# Varying a minibinder against an Aha1-like domain

The target is the Activator of Hsp90 ATPase homologue 1/2-like C-terminal domain-containing protein from Actinomycetota.

Target sequence: MPRVTKRLGEVLRDGDRVGTRYERILAHPPAKVWRAITESGHLRHWFPADILGERRAGAEIRFRFWPEAVEQASAELTEMEVDLEDPELPGRILAWEPPCLFEFLWDDEHLRFELFAEESGTRLVCTVWFGTPGPHGISGTATGYHVCLDELVDSLDGRPIDMPDPDEVAQLRRRYTEAVGATSV

Starting binder: MERVSEEKAEEIYEVLREFLESPGLIGFWFGERMFRYIAEELDFSEEDEERLEEIFREASRRRFRR

Co-folded model of the target and the binder:
């Protein structure tokens, strides 16, 4: 029933940077989890964009939003007369070590995926360093990654991916807001 | 299905605004998914639907304007 992991990602601070570290325990071998976080057919179930370009450390890459996401956004933005010129963002791979380490920059955020083989599966650790906070801080983005990682788990487990109850999402965001405040500087 | 109360609508607006106005694309993308879910699944008054649309427009203009 509930697909939202109850345990929050750990809030991290490094100088002026704020981030979150998430952990998910998966009943799938590292090679399968690796495909789910790197291949287009899997990415579209949990991540908003495809990753285009050479897969190696240091490579400049592009993130292209899935056509269905662009089509839906374009219809709404067309009614508002907003012009979508390019649905791609630049990025860069920082580390590429199949099947255990994938690290990259996208948007103004830094993502690091680490996969550890376990006796009967994989422990996935995702560390995100956020960019400049918006007017509401980083708790919305932290919540977004939390839910997307739950969708990754659901996809790997063959469960349907559905929007969680908005009340559950709101509660999760409030918990992240409190967690960020509790680690105050 | 009951009409969303004014108090509940206001809570939903706050949450939606927080996602759509997030600095990262994940927050915005998730906010867009919430907007669509809300528009399709909840019974909002015409006035509240217009507020939802305005929130989305403002956030989108900020995100996509160069």
């Amino acid at each position: 029933m509930p697909r939202v992991t109850k345990r929050l990602g750990e809030v991290l601070r490094d100088g002026d940077r704020v981030g979150t570290r998430y952990e998910r325990i998966l009943a799938h071998p590292p090679a399968k989890v690796w495909r789910a976080i790197t291949e287009s057919g899997h990415l579209r179930h949990w991540f908003p964009a495809d990753i285009l370009g050479e897969r190696r450390a240091g490579a400049e890459i592009r993130f292209r939003f899935w056509p269905e996401a662009v089509e839906q956004a374009s219809a709404e933005l067309t009614e508002m007369e907003v012009d979508l010129e390019d649905p791609e963002l630049p990025g860069r791979i920082l580390a590429w070590e199949p099947p255990c380490l994938f690290e990259f920059l996208w948007d103004d955020e830094h993502l690091r995926f680490e996969l550890f083989a376990e006796e009967s599966g994989t422990r996935l650790v995702c560390t995100v360093w956020f960019g400049t906070p918006g007017p509401h801080g980083i708790s919305g983005t932290a919540t977004g990654y939390h839910v997307c990682l739950d969708e990754l788990v659901d996809s790997l487990d063959g469960r349907p991916i559905d929007m969680p109850d908005p009340d559950e999402v709101a509660q999760l965001r409030r918990r992240y807001t409190e967690a960020v405040g509790a680690t105050s500087v | 299905m009951e009409r969303v109360s004014e108090e509940k609508a206001e809570e939903i607006y706050e949450v939606l605004r927080e996602f759509l106005e997030s600095p990262g694309l994940i927050g915005f993308w998730f906010g867009e998914r919430m907007f669509r879910y809300i528009a399709e699944e909840l019974d909002f008054s015409e006035e509240d639907e217009e507020r939802l649309e305005e929130i989305f427009r403002e956030a989108s203009r900020r995100r996509f304007r160069r």

All structures and binding effects here are computed estimates, untested by experiment.

## Variant 1

Q: In the binder's second helix, I26 nestles among the target's F47, P48, W106, G144, Y145 and C148, while R33 forms a salt bridge with its E151. Is I26L+R33Q a better binder than the starting design, our reference?

A: No, it is predicted to be poorer, with no reliable pose. Lost charge or altered branching could be responsible.

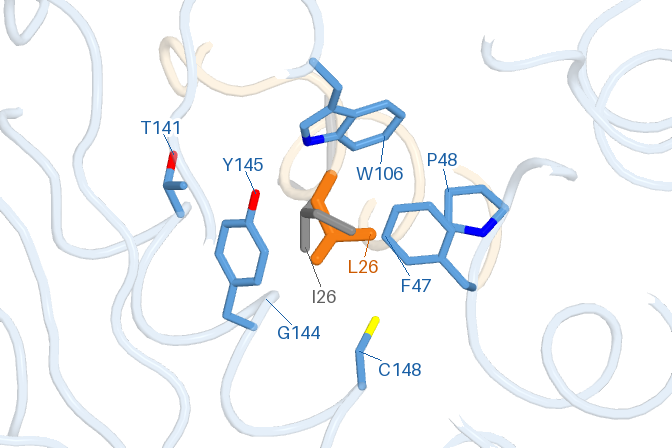
I26L near the target's F47, W106 and Y145, with the old side chain gray, the new orange and target residues blue. Each close-up shows one of several predicted models, with close polar atoms joined by dashes; the description keeps to bonds found in a majority of the models.

## Variant 2

Q: First-helix R17 grazes the target's H136, and second-helix M34 and F35 meet its M163 and E76. Does R17E+M34I+F35Y improve the fit?

A: No, predicted binding worsens. The pose is too uncertain to show which replacement matters.

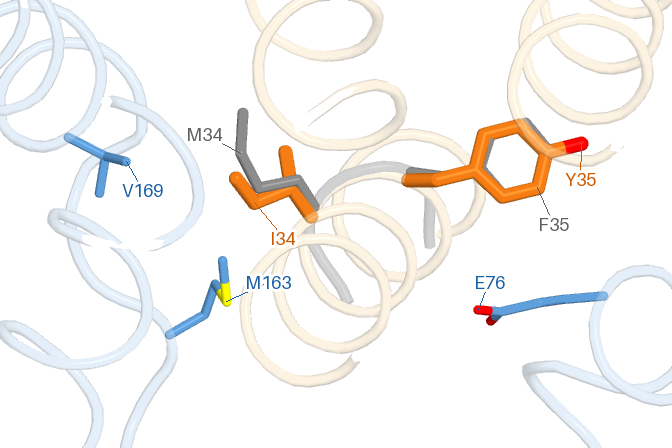
M34I and F35Y with the target's E76, M163 and V169.

## Variant 3

Q: In the first helix, E18 touches the target's H136 and pairs with its R173, while F19 covers its G140, T143 and V169. How does E18D+F19S alter the interaction?

A: The modeled interaction is diminished, and the binder's placement is unclear. Small, polar serine probably cannot cover the surface that phenylalanine does.

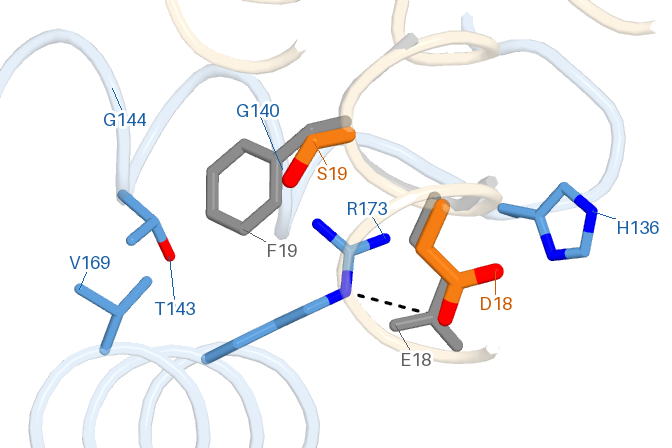
E18D+F19S with the target's H136, T143, V169 and R173.

## Variant 4

Q: L25, beside I26 and its hydrophobic pocket, contacts the target's F65, L89, W106 and D107. Does binding survive L25M+I26M intact?

A: Yes, and it is predicted to improve, making this the reference. The methionines keep these contacts, except between position 26 and the target's W106. The binder's W29 gains the target's F47, F56 gains Q72, and R57 pairs with E76. Flexible side chains may let the helix settle better.

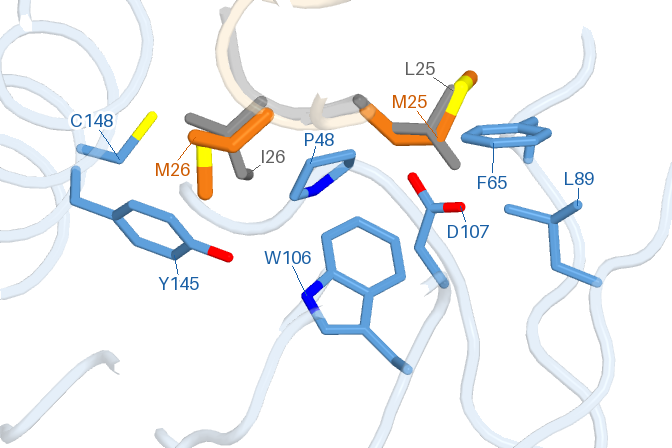
L25M+I26M with the target's F65, W106, Y145 and C148.

## Variant 5

Q: M25 rests on the target's F65, L89, W106 and D107, and R33 reaches its E151 and M163. Does M25I+R33Y outdo the reference?

A: No, it is expected to bind less well. I25 keeps the same partners, but Y33 offers the target's E151 only a hydrogen bond, and the binder's W29 leaves the target's W46 and F47. The missing charge is a plausible cause.

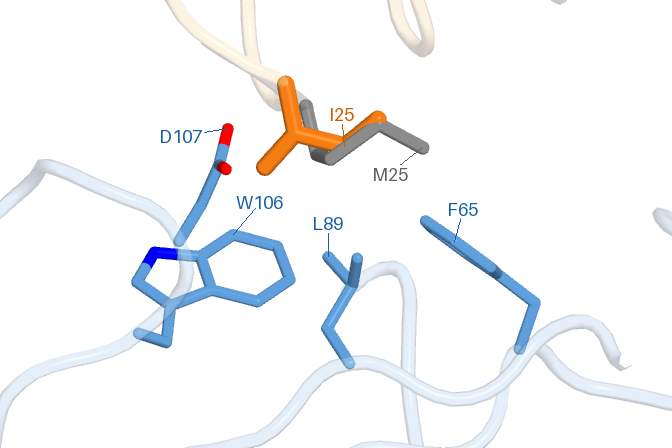
M25I with the target's F65, L89, W106 and D107.

## Variant 6

Q: E18 pairs with the target's R173, and third-helix F56 leans on its Q72. Does E18R+F56M make the surfaces more complementary?

A: No, predicted binding worsens greatly, without a dependable pose. Arginine facing arginine should repel, although losing the aromatic ring may also contribute.

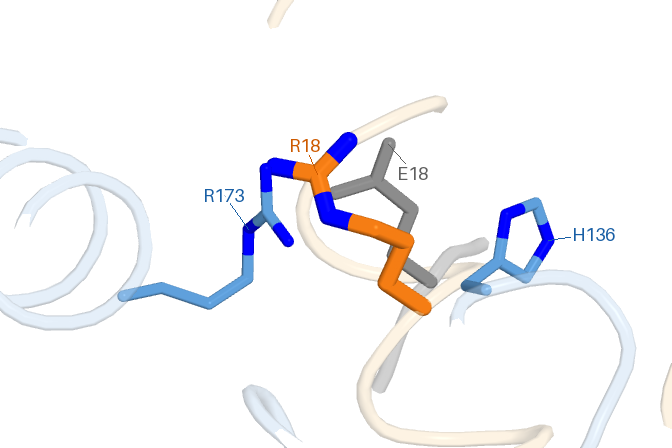
E18R, overlaid on the reference pose, with the target's H136 and R173.

## Variant 7

Q: R33 bridges to the target's E151, and third-helix F64 sits against its A73 and L77. What does R33Q+F64A do to the interaction?

A: It is diminished in the model, and the binder shifts. Q33 merely brushes the target's M163, and A64 meets its M80. Removing both a charge pair and a bulky side chain may loosen the binder's seating.

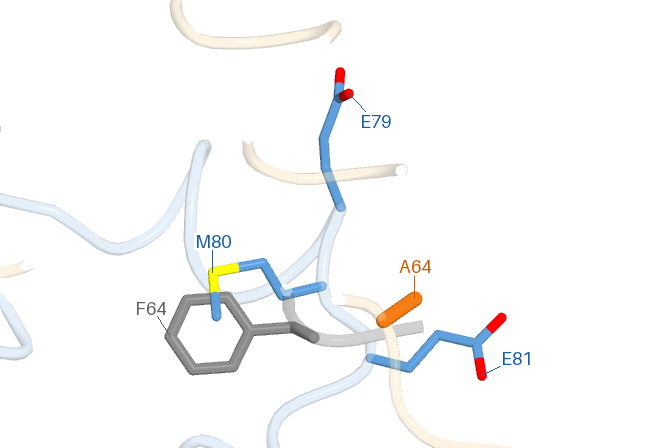
F64A, with the old binder overlaid on the new pose, near the target's E79, M80 and E81.

## Variant 8

Q: E18 and F56 face the target's R173 and Q72, respectively. Does binding withstand E18M+F56M?

A: No, it is predicted to weaken sharply, and no clear pose emerges. Neutral methionine cannot form the salt bridge, but F56M is shared with variant 6 and could explain both results.

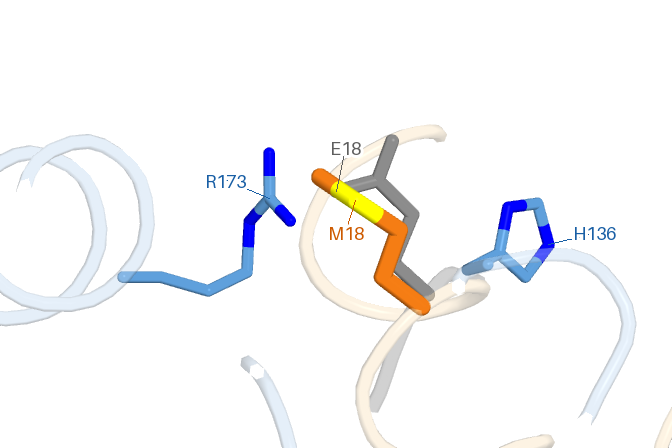
E18M, overlaid on the reference pose, with the target's H136 and R173.

## Variant 9

Q: R17 skims the target's H136, while R33 engages its E151 and M163. Is R17A+R33V an advance on the reference?

A: No, it is predicted to be a far poorer binder, with uncertain placement. Valine lacks arginine's reach and charge, which seems likelier to matter than R17's marginal contact.

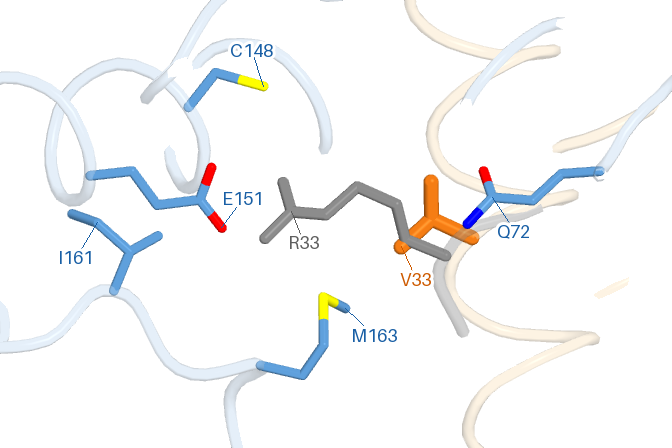
R33V with the target's C148, E151 and M163.

## Variant 10

Q: Loop residue P23 lies against the target's T132, P133 and G134. In the third helix, S60 touches its A73 and R63 pairs with its D107. Does P23L+S60Y+R63H improve the match?

A: No, computed binding is much worse, with no trustworthy pose. The loop may need proline's rigidity, or tyrosine may crowd the interface.

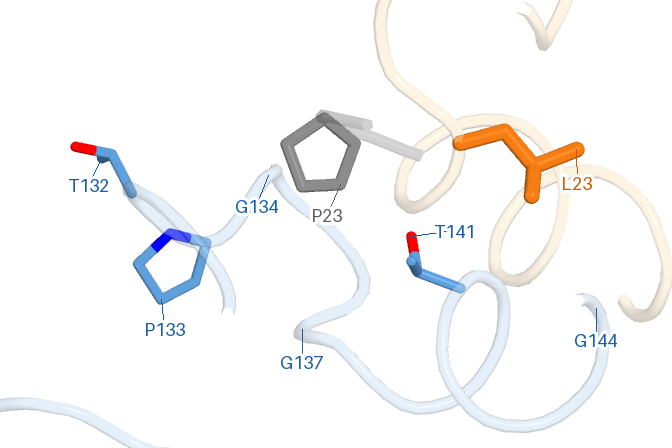
P23L, overlaid on the reference pose, with the target's T132, P133 and G134.

## Variant 11

Q: E18 contacts the target's H136 and R173, and second-helix E32 touches its Q72. How does E18D+E32L affect the interaction?

A: It is predicted to be about the same, so the reference stays. D18 preserves the salt bridge, and L32 only grazes the target's A73. A shorter acid appears sufficient, which points to F19S as the problem in variant 3.

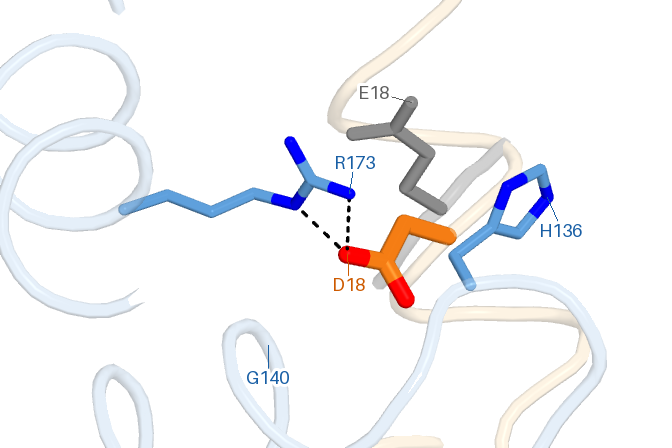
E18D with the target's H136, G140 and R173.

## Variant 12

Q: E18 pairs with the target's R173, second-helix R36 touches its Q72, and R65, in the tail, pairs with its E81. Does binding hold up under E18H+R36M+R65Y?

A: No, it is expected to weaken severely, and the pose is unresolved. Giving up the charges behind both salt bridges is a likely reason.

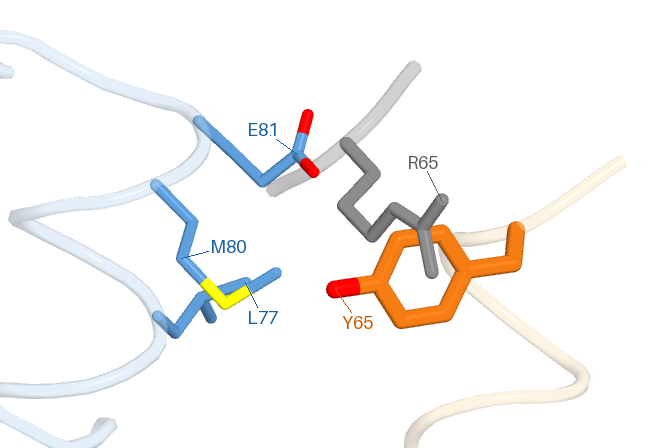
R65Y, overlaid on the reference pose, with the target's L77, M80 and E81.

## Variant 13

Q: R33 faces the target's E151, and F64 its A73 and L77. Does R33N+F64M bind better than the reference?

A: No, it is predicted to be far poorer, and cannot be placed reliably. As in variant 7, the charge and the ring go together, so their effects cannot be separated.

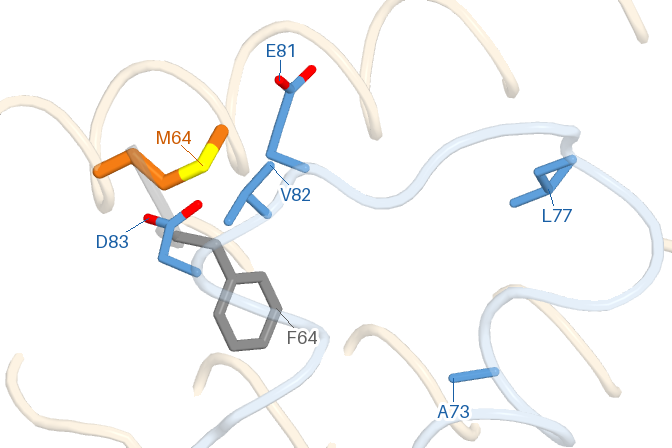
F64M with the target's A73, L77 and E81.

## Variant 14

Q: E18 and R63 form salt bridges with the target's R173 and D107, respectively. Does E18D+R63W improve complementarity?

A: Yes, predicted binding improves greatly, and this becomes the reference. D18 keeps its bridge, while W63 settles on the target's F65, P87 and L89. Burying this hydrophobic patch probably outweighs the lost links from R63 and M25 to the target's D107. Variant 11 suggests that E18D adds little, though neither replacement is tested alone.

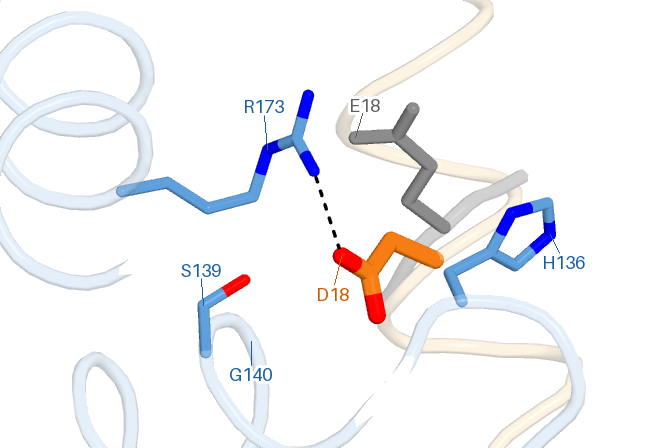
E18D with the target's H136, S139 and R173.

## Variant 15

Q: Second-helix W29 lies against the target's W46, F47, P48 and C148, and R33 pairs with its E151. How does W29A+R33M change the interaction?

A: The predicted interaction is greatly diminished. A29 reaches only the target's P48 and F65, and M33 touches its M163 without a salt bridge. Lost aromatic packing and lost charge probably both count.

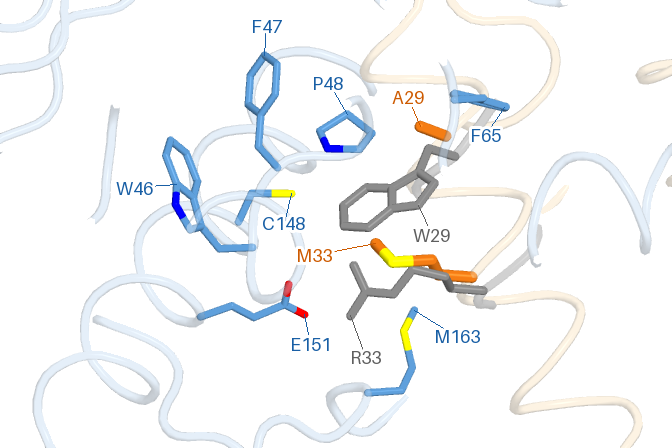
W29A+R33M with the target's W46, F47, C148 and E151.

## Variant 16

Q: Loop residue G24 has no consistent partner. M25 contacts the target's F63, R64, F65, L89 and W106, and E32 its A69 and Q72. Does binding survive G24S+M25P+E32L?

A: Yes, and it improves in the prediction, giving a new reference. S24 hydrogen-bonds to the target's E109, and nearby S22 to its T141. P25 packs against the target's F65, L89, W106 and D107, while L32 touches its A69 and makes a backbone hydrogen bond with Q72. Proline often suits the start of a helix and may steady this turn, but the credit cannot be divided.

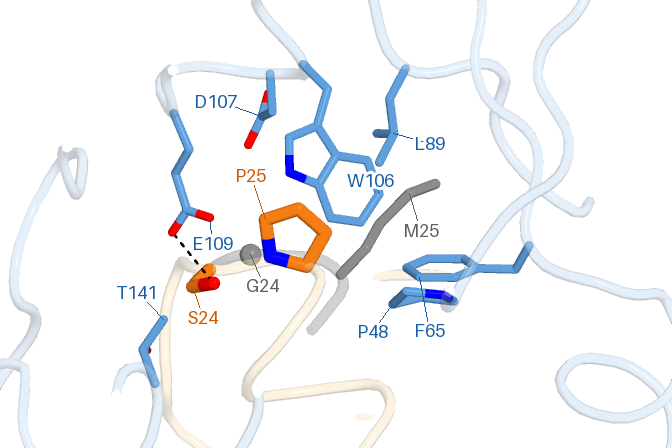
G24S and M25P with the target's F65, W106, E109 and T141.

## Variant 17

Q: Loop residue S22 hydrogen-bonds to the target's T141, and M34 spans its M163 and P166. Is S22N+M34V the better binder?

A: No, it is predicted to be far poorer. N22 keeps the hydrogen bond, but V34 loses the target's P166, and the binder's L32 and F56 leave its Q72. Branching near the backbone may suit this helix badly, as with M34I, though these modest contact changes do not fully explain the drop.

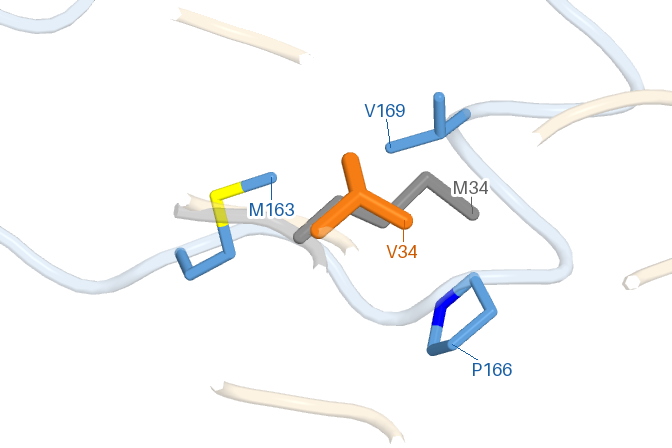
M34V with the target's M163, P166 and V169.

## Variant 18

Q: R17 brushes the target's H136, S22 bonds to its T141, and second-helix F30 packs against its G144, V147, M163 and V169. Does R17A+S22V+F30Y improve the fit?

A: No, modeled binding worsens greatly. A17 has no lasting contact, and V22 trades its hydrogen bond for contact with the target's G134. Y30 hydrogen-bonds to the target's E151 and C148 backbone but loses V169. The new bonds may not repay burying a hydroxyl and losing the loop's polar anchor.

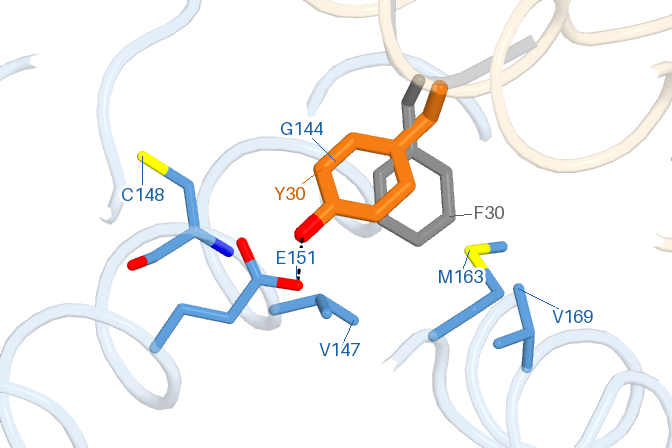
F30Y with the target's V147, C148, E151 and V169.

## What this target wants

The best design is variant 16, predicted to bind far better than the start. It carries E18D+G24S+L25P+I26M+E32L+R63W.

Final binder: MERVSEEKAEEIYEVLRDFLESPSPMGFWFGLRMFRYIAEELDFSEEDEERLEEIFREASRRWFRR

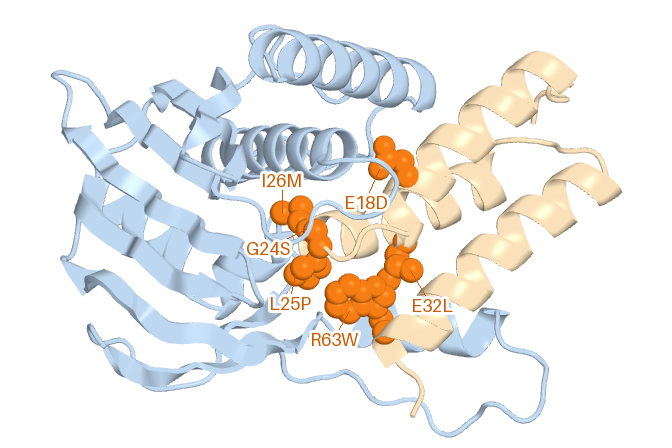
The final complex, with the target pale blue, the binder pale orange and side chains that differ from the start as orange spheres.

The predictions favor a hydrophobic core built on the binder's F19, M26, W29 and F30, flanked by a long, unbranched M34. They also favor aromatic rings in the third helix: W63 on the target's F65 and L89, with F56 and F64 retained. In the connecting turn, they favor prolines at 23 and 25 and serines that hydrogen-bond from 22 and 24.

Among the charges, the models prefer an acid at binder position 18, facing the target's R173, and arginine at 33, facing its E151. Every variant that gives up either charge fares worse, as does every one that shrinks an interface aromatic or puts isoleucine or valine at 34. These are the changes to avoid, bearing in mind that each was tried only alongside other replacements.